# Reading a nanobody interface on a GIY-YIG domain protein

The starting design is a 114-residue nanobody, modelled with all three CDR loops and part of its framework against the target, a GIY-YIG catalytic domain-containing protein from Flavobacteriales. All structures and changes in binding described here come from computation, and none has been checked by experiment.

Target sequence: MNEIFKPENFKSLKDLDECKLNFAGIYALRIMDISSFPLQLRSEIEDKKSSIIYIGKASKNLGKRLEEECRGKSHGTFFRGIGALINFKPPKGSLIGKANSNNYKFSSIDSAKIINWMNDNLQFDYLKVEKNIDFIEKDLIKHFEPILNTTHNPKKSKYLALLRKECINIALE

Starting nanobody: QVQLQESGGGLVQAGGSLRLSCAASGSTSSIVLMGWYRQAPGKQREFVAISWPFGDKYAGSVKGRFTISRDNAKNTVYLQMNSLEPEDTAVYYCNVLTTRNSYWGQGTQVTVSA

The two are predicted to dock like this:
Amino acid sequence: MNEIFKPENFKSLKDLDECKLNFAGIYALRIMDISSFPLQLRSEIEDKKSSIIYIGKASKNLGKRLEEECRGKSHGTFFRGIGALINFKPPKGSLIGKANSNNYKFSSIDSAKIINWMNDNLQFDYLKVEKNIDFIEKDLIKHFEPILNTTHNPKKSKYLALLRKECINIALE
Amino acid sequence: QVQLQESGGGLVQAGGSLRLSCAASGSTSSIVLMGWYRQAPGKQREFVAISWPFGDKYAGSVKGRFTISRDNAKNTVYLQMNSLEPEDTAVYYCNVLTTRNSYWGQGTQVTVSA
């Protein structure tokens, strides 16, 4: 049985062509060089089983999900996590008066920098999956322990949690 | 491309046993998961069992009665079905996942009589 998500099978995130991934599946994101992360996170990563930092799923369209996560089309949990990890903050007070106090966005200028950082530092691979996608994703997260996954991950990053809280606090000032 | 050949279905009395086999051929070096699904008349295809590097998984309704196993040299997955019940009557499908594709067998009928 072949290994899943071998480093040599990953491609640069800048080369993502969402039109070629119009199917259900699971994606993995890996960091090319751990030194691209802050020192505090590197110590948490050194005990991990792999360089995979995030695993996600798409029940219908893997390419669209990867574009949403990695091209700033939405500032979801992964995008906000990356921005926080590479020391970006949302605009001060930008969540004041909004119904969901945790869903801040970075500025347009900072979002572009976050996207460029991801293109330069992250790679992706995928698994085309029709059935049992939730179970397969859960088992992969359990096995690889990706630093940016919080759900199903018993070894999620404490440092990232602090940075996320800091970003929320700034957005509420 | 992967081709799948299922065998081992048939008619059995409740409480009996059957062993299903699914042999994979073709581009088998990329196989990451092998498993079994089933479909009873008028119902949707449902998960039975899968085997992959991170362990075996079973549907709750078959856990303790069914055992999945593999022979990697033959690229074959087996489903040992013990303590069969009439509710296990279905067409059983082999499913194989490669890194880039999913493949299905043609199905083998299992019928469990009271």
């Amino acid at each position: 049985m072949n290994e899943i998500f071998k480093p040599e099978n990953f491609k640069s995130l800048k080369d993502l062509d969402e039109c070629k991934l119009n199917f259900a599946g699971i994606y993995a994101l890996r960091i090319m060089d751990i030194s691209s992360f802050p020192l505090q996170l590197r110590s948490e990563i050194e005990d991990k089983k792999s360089s995979i930092i995030y695993i996600g799923k798409a029940s219908k369209n893997l390419g669209k999900r990867l574009e949403e996560e990695c091209r700033g089309k939405s500032h979801g949990t992964f995008f906000r996590g990356i921005g926080a990890l590479i020391n970006f903050k949302p605009p001060k007070g930008s969540l004041i008066g909004k119904a969901n106090s945790n869903n801040y966005k970075f500025s347009s200028i900072d979002s572009a920098k976050i996207i460029n950082w991801m293109n330069d530092n992250l790679q992706f691979d995928y698994l085309k999956v029709e059935k049992n996608i939730d179970f397969i994703e859960k088992d992969l997260i359990k096995h690889f322990e990706p630093i940016l996954n919080t759900t199903h991950n018993p070894k999620k990053s404490k440092y990232l949690a602090l940075l996320r809280k800091e970003c929320i606090n700034i957005a509420l000032e | 491309q992967v081709q799948l050949q299922e065998s081992g279905g048939g008619l059995v009395q409740a409480g009996g046993s059957l062993r299903l086999s699914c042999a994979a051929s073709g581009s088998t070096s990329s196989i990451v998961l092998m498993g079994w699904y089933r479909q009873a008349p008028g119902k949707q295809r449902e998960f039975v069992a899968i085997s992959w590097p991170f362990g075996d998984k079973y549907a709750g309704s078959v856990k303790g009665r069914f055992t999945i196993s593999r022979d990697n040299a033959k690229n074959t997955v087996y489903l040992q079905m013990n303590s069969l019940e009439p509710e296990d009557t279905a067409v059983y499908y082999c499913n194989v996942l490669t890194t880039r594709n999913s493949y299905w067998g043609q199905g083998t009928q299992v019928t469990v009589s009271a």

Numbering is sequential along each chain and follows no antibody scheme. Target residues discussed here fall within 1–4 and 125–144, and all others belong to the nanobody.

CDR1 reaches the target's N-terminus at Asn2 and Ile4. CDR2 covers a target helix bearing Phe135, Ile136, Asp139, Leu140 and His143. CDR3 lies along the target strand from Asp125 to Lys128, while framework residues meet the following loop at Glu130, Lys131 and Asn132.

Each step mutates the best design so far, called the template, and is compared with it.

## CDR2 and the target helix

What happens to binding when the nanobody carries Ile50Phe, at a CDR2 position that packs against the target's Phe135? Binding probably improves, and this variant becomes the template. Phe50 keeps that contact and also reaches Asn132. Nearby, Phe47 meets Phe135, Phe54 meets Asp139, and Lys57 trades its Phe135 contact for a salt bridge to Asp139. The larger ring may fill the space beside the helix better and help settle its neighbours.

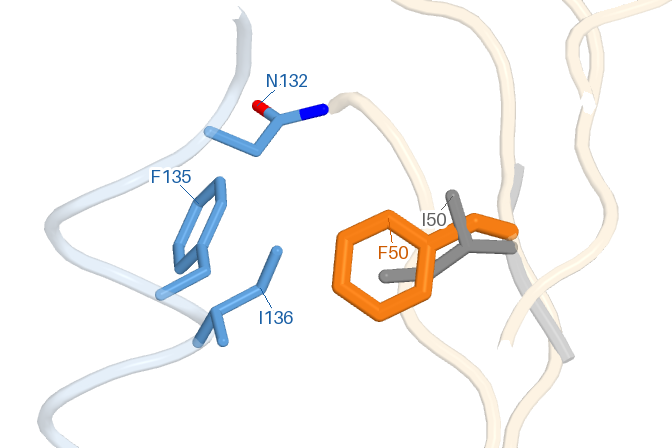
Ile50Phe beside Asn132, Phe135 and Ile136, with the old side chain gray, the new one orange and target residues blue. In every panel, a dashed line is a polar contact in that particular model; the text goes by what most predictions agree on, which may be fewer bonds.

What does Trp52Tyr do to affinity, given that the tryptophan touches the target's Ile4, Ile136, Asp139 and Leu140 and hydrogen-bonds to Asp139? It leaves predicted affinity about unchanged, so the template stays. Tyr52 retains Ile4 and the hydrogen bond but gives up the other packing. Elsewhere some contacts fade, while Phe50 picks up Ile136 and Phe54 reaches Phe144. An aromatic ring with a hydrogen-bond donor seems able to stand in for tryptophan.

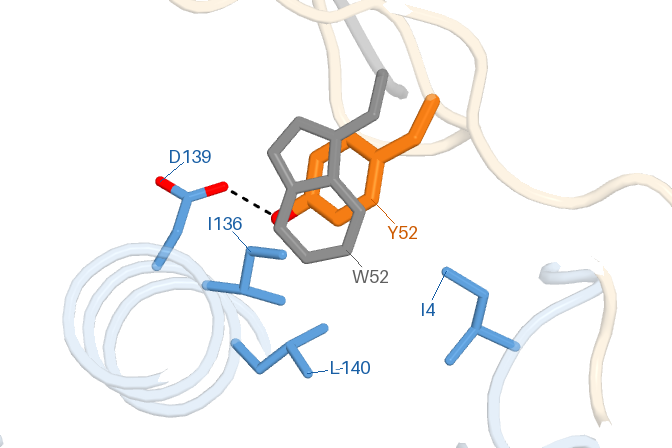
Trp52Tyr with the target's Ile4, Ile136, Asp139 and Leu140.

What outcome is expected from Leu33Met, Phe54Arg and Arg100Glu together? In the template, Leu33 in CDR1 touches Ile136, and Phe54 rests on Ile4, Asp139, Leu140 and His143. Arg100 in CDR3 pairs with Asp125 and hydrogen-bonds to the Tyr126 backbone. Binding is likely much impaired, and no reliable bound arrangement emerges. Placing a charge on a largely nonpolar patch could be costly, as could facing Asp125 with another acid, but this step cannot apportion the blame.

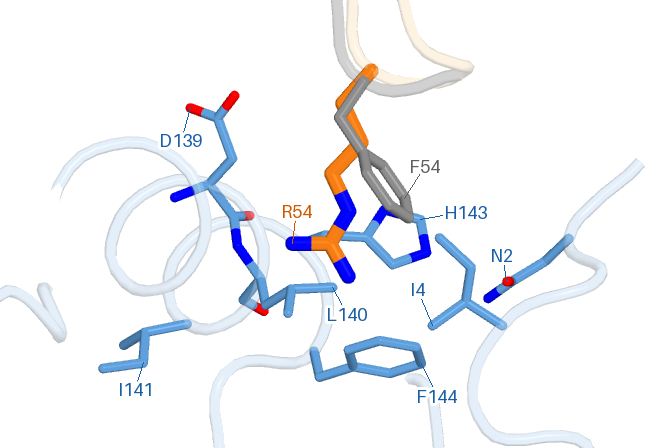
Phe54Arg, laid onto the earlier design's pose, with target residues including Ile4, Leu140, His143 and Phe144.

## CDR3, the target strand and the adjoining helix

How does Leu97Gln fare, replacing a CDR3 leucine that packs against the target's Val129? It is predicted to fare about equally and is not kept. Gln97 hydrogen-bonds to the backbone of Lys128, and framework Arg70 now touches Met1. The new polar bond may roughly repay the lost nonpolar contact.

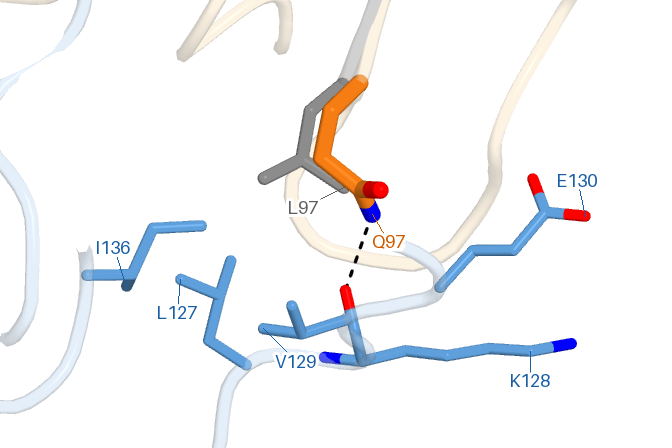
Leu97Gln near the target's Leu127, Lys128, Val129, Glu130 and Ile136.

Would you agree that Ser102Gly, which removes a CDR3 side chain resting on the target's Glu130, makes a better binder? The prediction puts it about level, so serine stays. Gly102 has no lasting contact with the target, and the backbone hydrogen bond between Thr99 and Lys128 also disappears. The serine's contact apparently contributes little in this template.

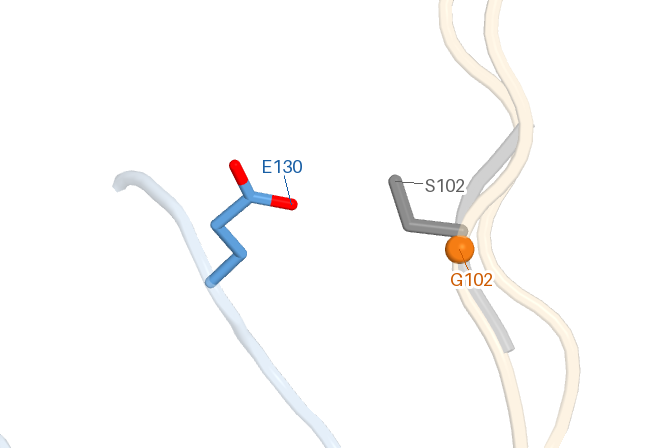
Ser102Gly beside the target's Glu130.

What happens when Lys57Gly removes the CDR2 lysine that forms a salt bridge with the target's Asp139? Binding probably deteriorates sharply. Gly57 only grazes Phe135, while Trp52 loses Ile4 and Trp104 loses Lys131. The charge pair likely helps hold CDR2 on the helix, although glycine's flexibility could also loosen the nanobody locally.

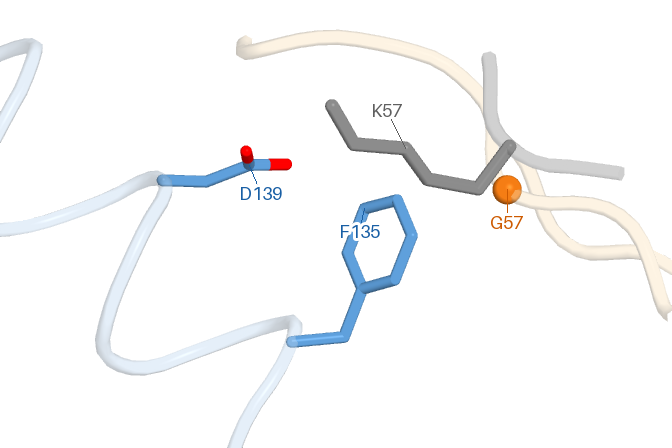
Lys57Gly with the target's Phe135 and Asp139.

What does Leu97Pro do to affinity, at the position where leucine meets the target's Val129? It lowers predicted affinity greatly, and the complex can no longer be modelled with confidence. Since glutamine is tolerated here, losing leucine is unlikely to be the whole cause. Proline restricts the backbone and lacks an amide hydrogen, so it may distort the base of CDR3.

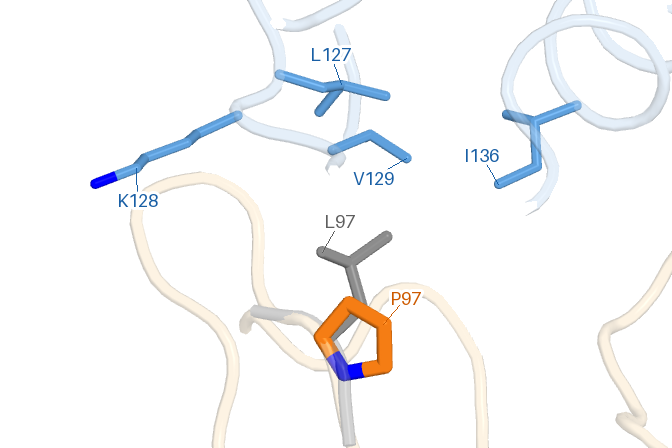
Leu97Pro near the target's Leu127, Lys128, Val129 and Ile136.

What should we expect from combining Trp52Phe, Arg100Phe and Ser102Arg? The original residues contact, respectively, the target's helix and Ile4, its Asp125 and Tyr126, and its Glu130. Binding is likely far weaker, with no dependable placement on the target. Phenylalanine can supply neither the side-chain hydrogen bond to Asp139 nor the salt bridge to Asp125. Either loss might matter, and so might the added bulk at 102.

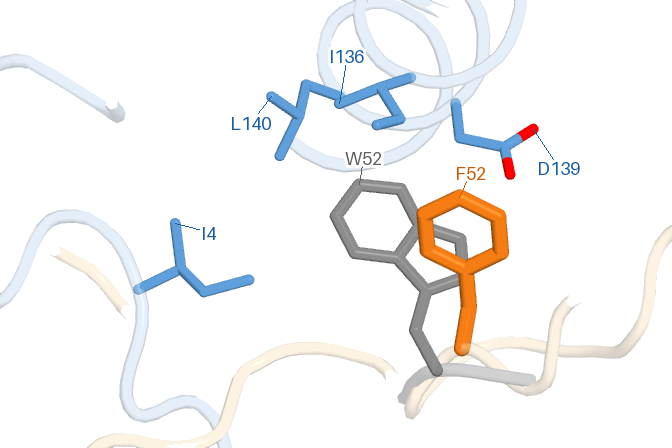
Trp52Phe, laid onto the earlier design's pose, with the target's Ile4, Ile136, Asp139 and Leu140.

How does Trp52Asp fare, replacing the ring that spans the target's Ile4, Ile136 and Leu140 and donates a hydrogen bond to Asp139? It is predicted to fare much worse, and the model finds no convincing way to seat it. Aspartate is too small to cover this hydrophobic surface and would bring a negative charge close to Asp139. That fits the tolerance for tyrosine, which preserves both a ring and a donor.

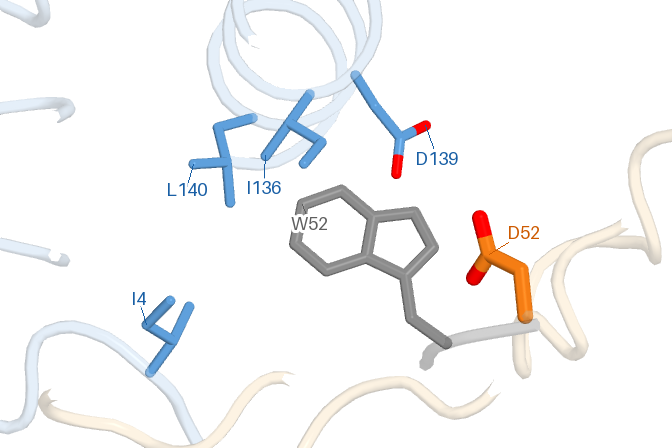
Trp52Asp among the target's Ile4, Ile136, Asp139 and Leu140.

Is Leu97Met, another replacement for the leucine on the target's Val129, a better binder than the template? Yes, it is predicted to bind better, and it becomes the new template. Met97 touches Leu127, Val129 and Ile136, and Lys57 regains its contact with Phe135. A long, flexible, nonpolar side chain seems suited to bridging strand and helix. Glutamine has similar reach but a polar tip, which may explain why it only breaks even.

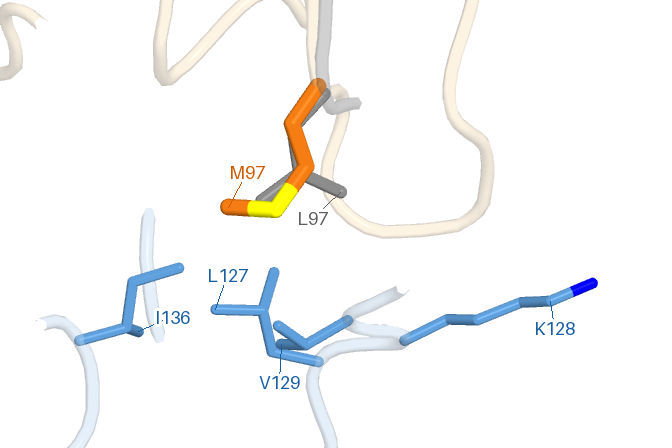
Leu97Met with the target's Leu127, Lys128, Val129 and Ile136.

## The CDR loops and the target's N-terminus

What happens to binding with Leu33Glu, Phe50Met and Pro53Ser together? Leu33 packs on the target's Ile136, Phe50 on Asn132 and Phe135, and Pro53 in CDR2 just brushes Met1 and Asn2. Binding probably falls steeply. Glu33 and Ser53 only skim Met1, and Met50 keeps Phe135 alone. Trp52 also loses Ile4, and Trp104 its hydrogen bond to Glu130. A charge beside Ile136 and the missing ring at 50 are plausible causes, though neither is tested separately.

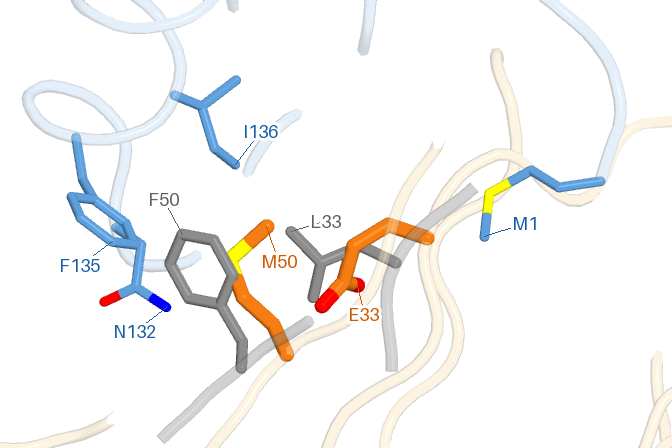
Phe50Met and Leu33Glu with the target's Met1, Asn132, Phe135 and Ile136.

What does Pro53Gln do to affinity, where proline makes only glancing contact with the target's Met1 and Asn2? Predicted affinity is essentially unchanged, and the template stands. Gln53 stretches along Met1 through Ile4 without engaging any of them firmly, which may be why its extra length earns nothing here.

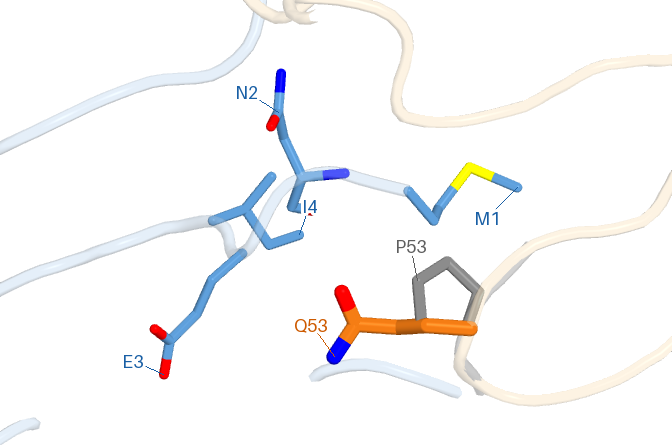
Pro53Gln alongside the target's Met1, Asn2, Glu3 and Ile4.

What is the expected result of Thr99Ser, at a CDR3 residue that packs on the target's Leu127 and forms a backbone hydrogen bond with Lys128? Binding is likely comparable, and threonine is retained. Ser99 keeps the backbone bond but loses the packing, suggesting that threonine's methyl group adds little.

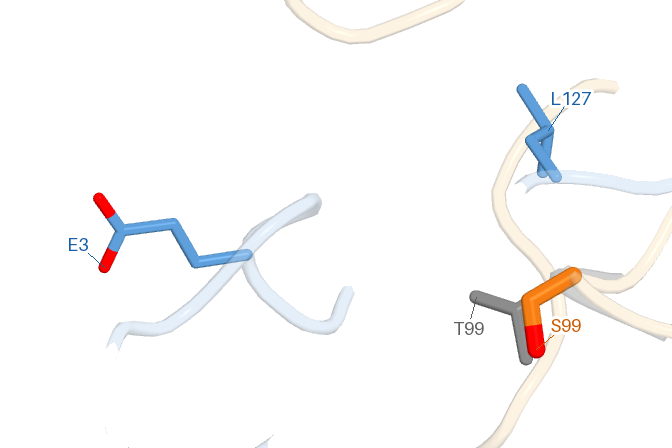
Thr99Ser with the target's Glu3 and Leu127.

How does the combination of Phe50Ile, Met97Gly and Ser102Thr fare? Phe50 lies on the target's Asn132 and Phe135, and Met97 on Leu127, Val129 and Ile136. In this template, Ser102 both touches and hydrogen-bonds to Glu130. The variant is predicted to fare far worse. Ile50 hardly reaches the helix, Gly97 holds no steady contact, and Thr102 touches Glu130 without the bond. Leu33 and Phe54 also lose helix contacts. Removing bulk at both positions that gave earlier gains is a likely explanation, but the individual costs are unknown.

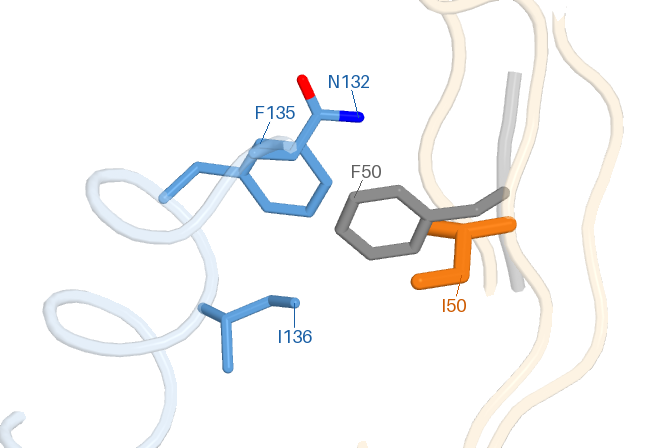
Phe50Ile near the target's Asn132, Phe135 and Ile136.

Does Pro53Leu make a better binder than the template, whose proline scarcely meets the target's Met1 and Asn2? No, the prediction is about equal, and the mutation is dropped. Leu53 packs against Met1 and Glu3, while Lys57 loses Phe135. Extra contact with the end of a chain, which is often mobile, may be worth little.

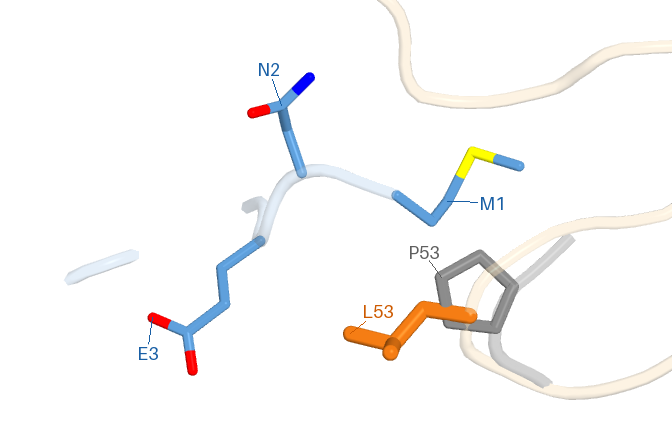
Pro53Leu beside the target's Met1, Asn2 and Glu3.

What happens when Val32Leu enlarges the CDR1 residue that packs against the target's Ile4? Binding probably stays level, so valine remains. Leu32 still touches only Ile4. Trp52 loses its own contact with Ile4, while Trp104 gains one with Glu130. The larger side chain appears to redistribute packing without adding much.

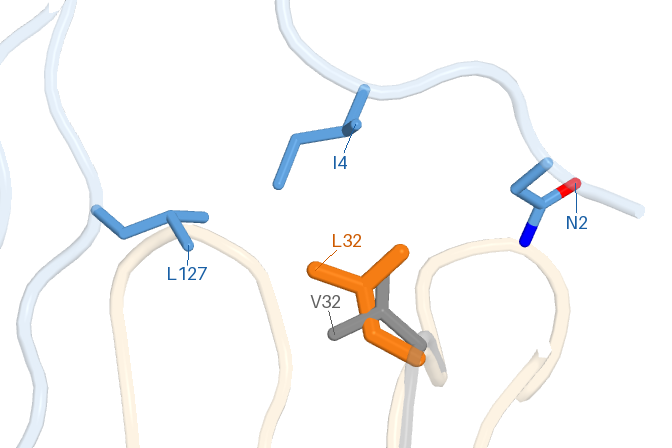
Val32Leu with the target's Asn2, Ile4 and Leu127.

What do Val32Ile, Trp52Tyr and Pro53Gln together do to affinity? Val32 rests on the target's Ile4, Trp52 spans Ile4 and the helix while bonding to Asp139, and Pro53 lightly touches Met1 and Asn2. They raise predicted affinity, and all three are carried forward.

Ile32 packs on Asn2, Ile4 and Leu127. Tyr52 keeps Ile4, Leu140 and the Asp139 hydrogen bond, and Gln53 touches Glu3 and bonds to the Ile4 backbone. Ile31 gains a backbone hydrogen bond with Asn2, and Met34 meets Met1. Phe50 takes up Ile136 as Leu33 leaves it, and both Phe50 and Tyr37 release Asn132. A closer fit to the N-terminus may explain the gain. Trp52Tyr and Pro53Gln are each neutral alone in their earlier steps, but Val32Ile is never tried alone, so it could be acting independently or together with them.

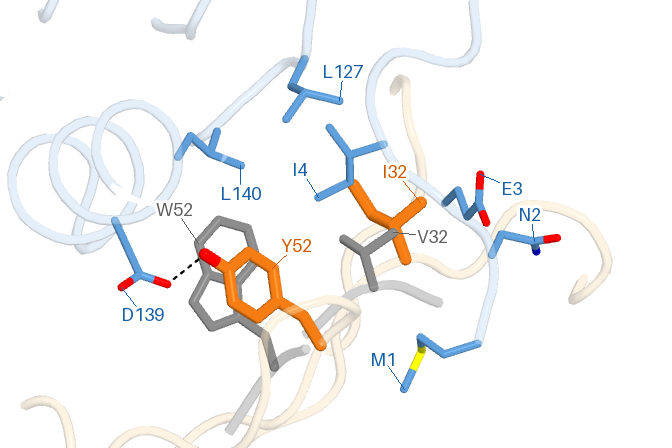
Trp52Tyr and Val32Ile with the target's Met1 through Ile4, Leu127, Asp139 and Leu140.

## The assembled interface

The best design overall carries Val32Ile, Ile50Phe, Trp52Tyr, Pro53Gln and Leu97Met. It is predicted to bind far better than the start, and its interface is modelled with confidence. Met97 is not among the contacts in this last model, so its earlier bridging role is uncertain here.

Final nanobody: QVQLQESGGGLVQAGGSLRLSCAASGSTSSIILMGWYRQAPGKQREFVAFSYQFGDKYAGSVKGRFTISRDNAKNTVYLQMNSLEPEDTAVYYCNVMTTRNSYWGQGTQVTVSA

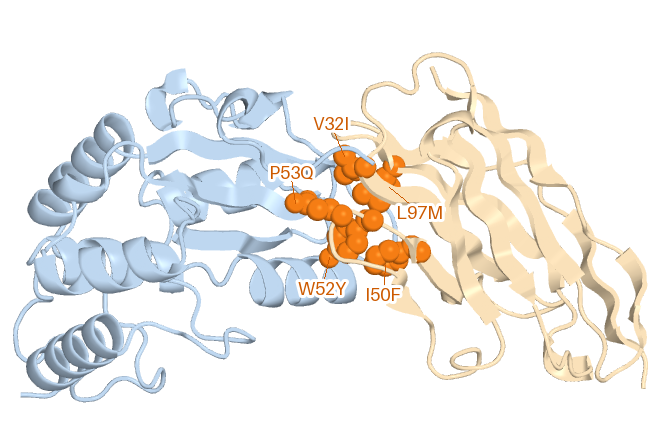
The whole final complex, with the target pale blue, the nanobody pale orange and the side chains that differ from the start as orange spheres.

## What this target wants from a binder

On the target helix, the predictions favor aromatic cover and partners for Asp139. That means phenylalanine at nanobody position 50, a ring with a hydrogen-bond donor at 52 (tryptophan or tyrosine), and lysine at 57. Phe54 covers Leu140, His143 and Phe144, although it is only ever changed alongside other residues.

Along the target strand, they favor a flexible nonpolar side chain at 97, with methionine the best of those tried. Arg100 pairs with Asp125 and seems worth keeping, with the same caveat as Phe54. Positions 99 and 102 tolerate smaller residues. At the target's N-terminus, the favored arrangement is Ile32 and Gln53 in combination with Tyr52, supported by backbone hydrogen bonds to Asn2 and Ile4.

The predictions argue most clearly against aspartate at 52, glycine at 57 and proline at 97. With less certainty, they also discourage charges at 33 or 54, replacing Arg100, and shrinking positions 50 and 97 together.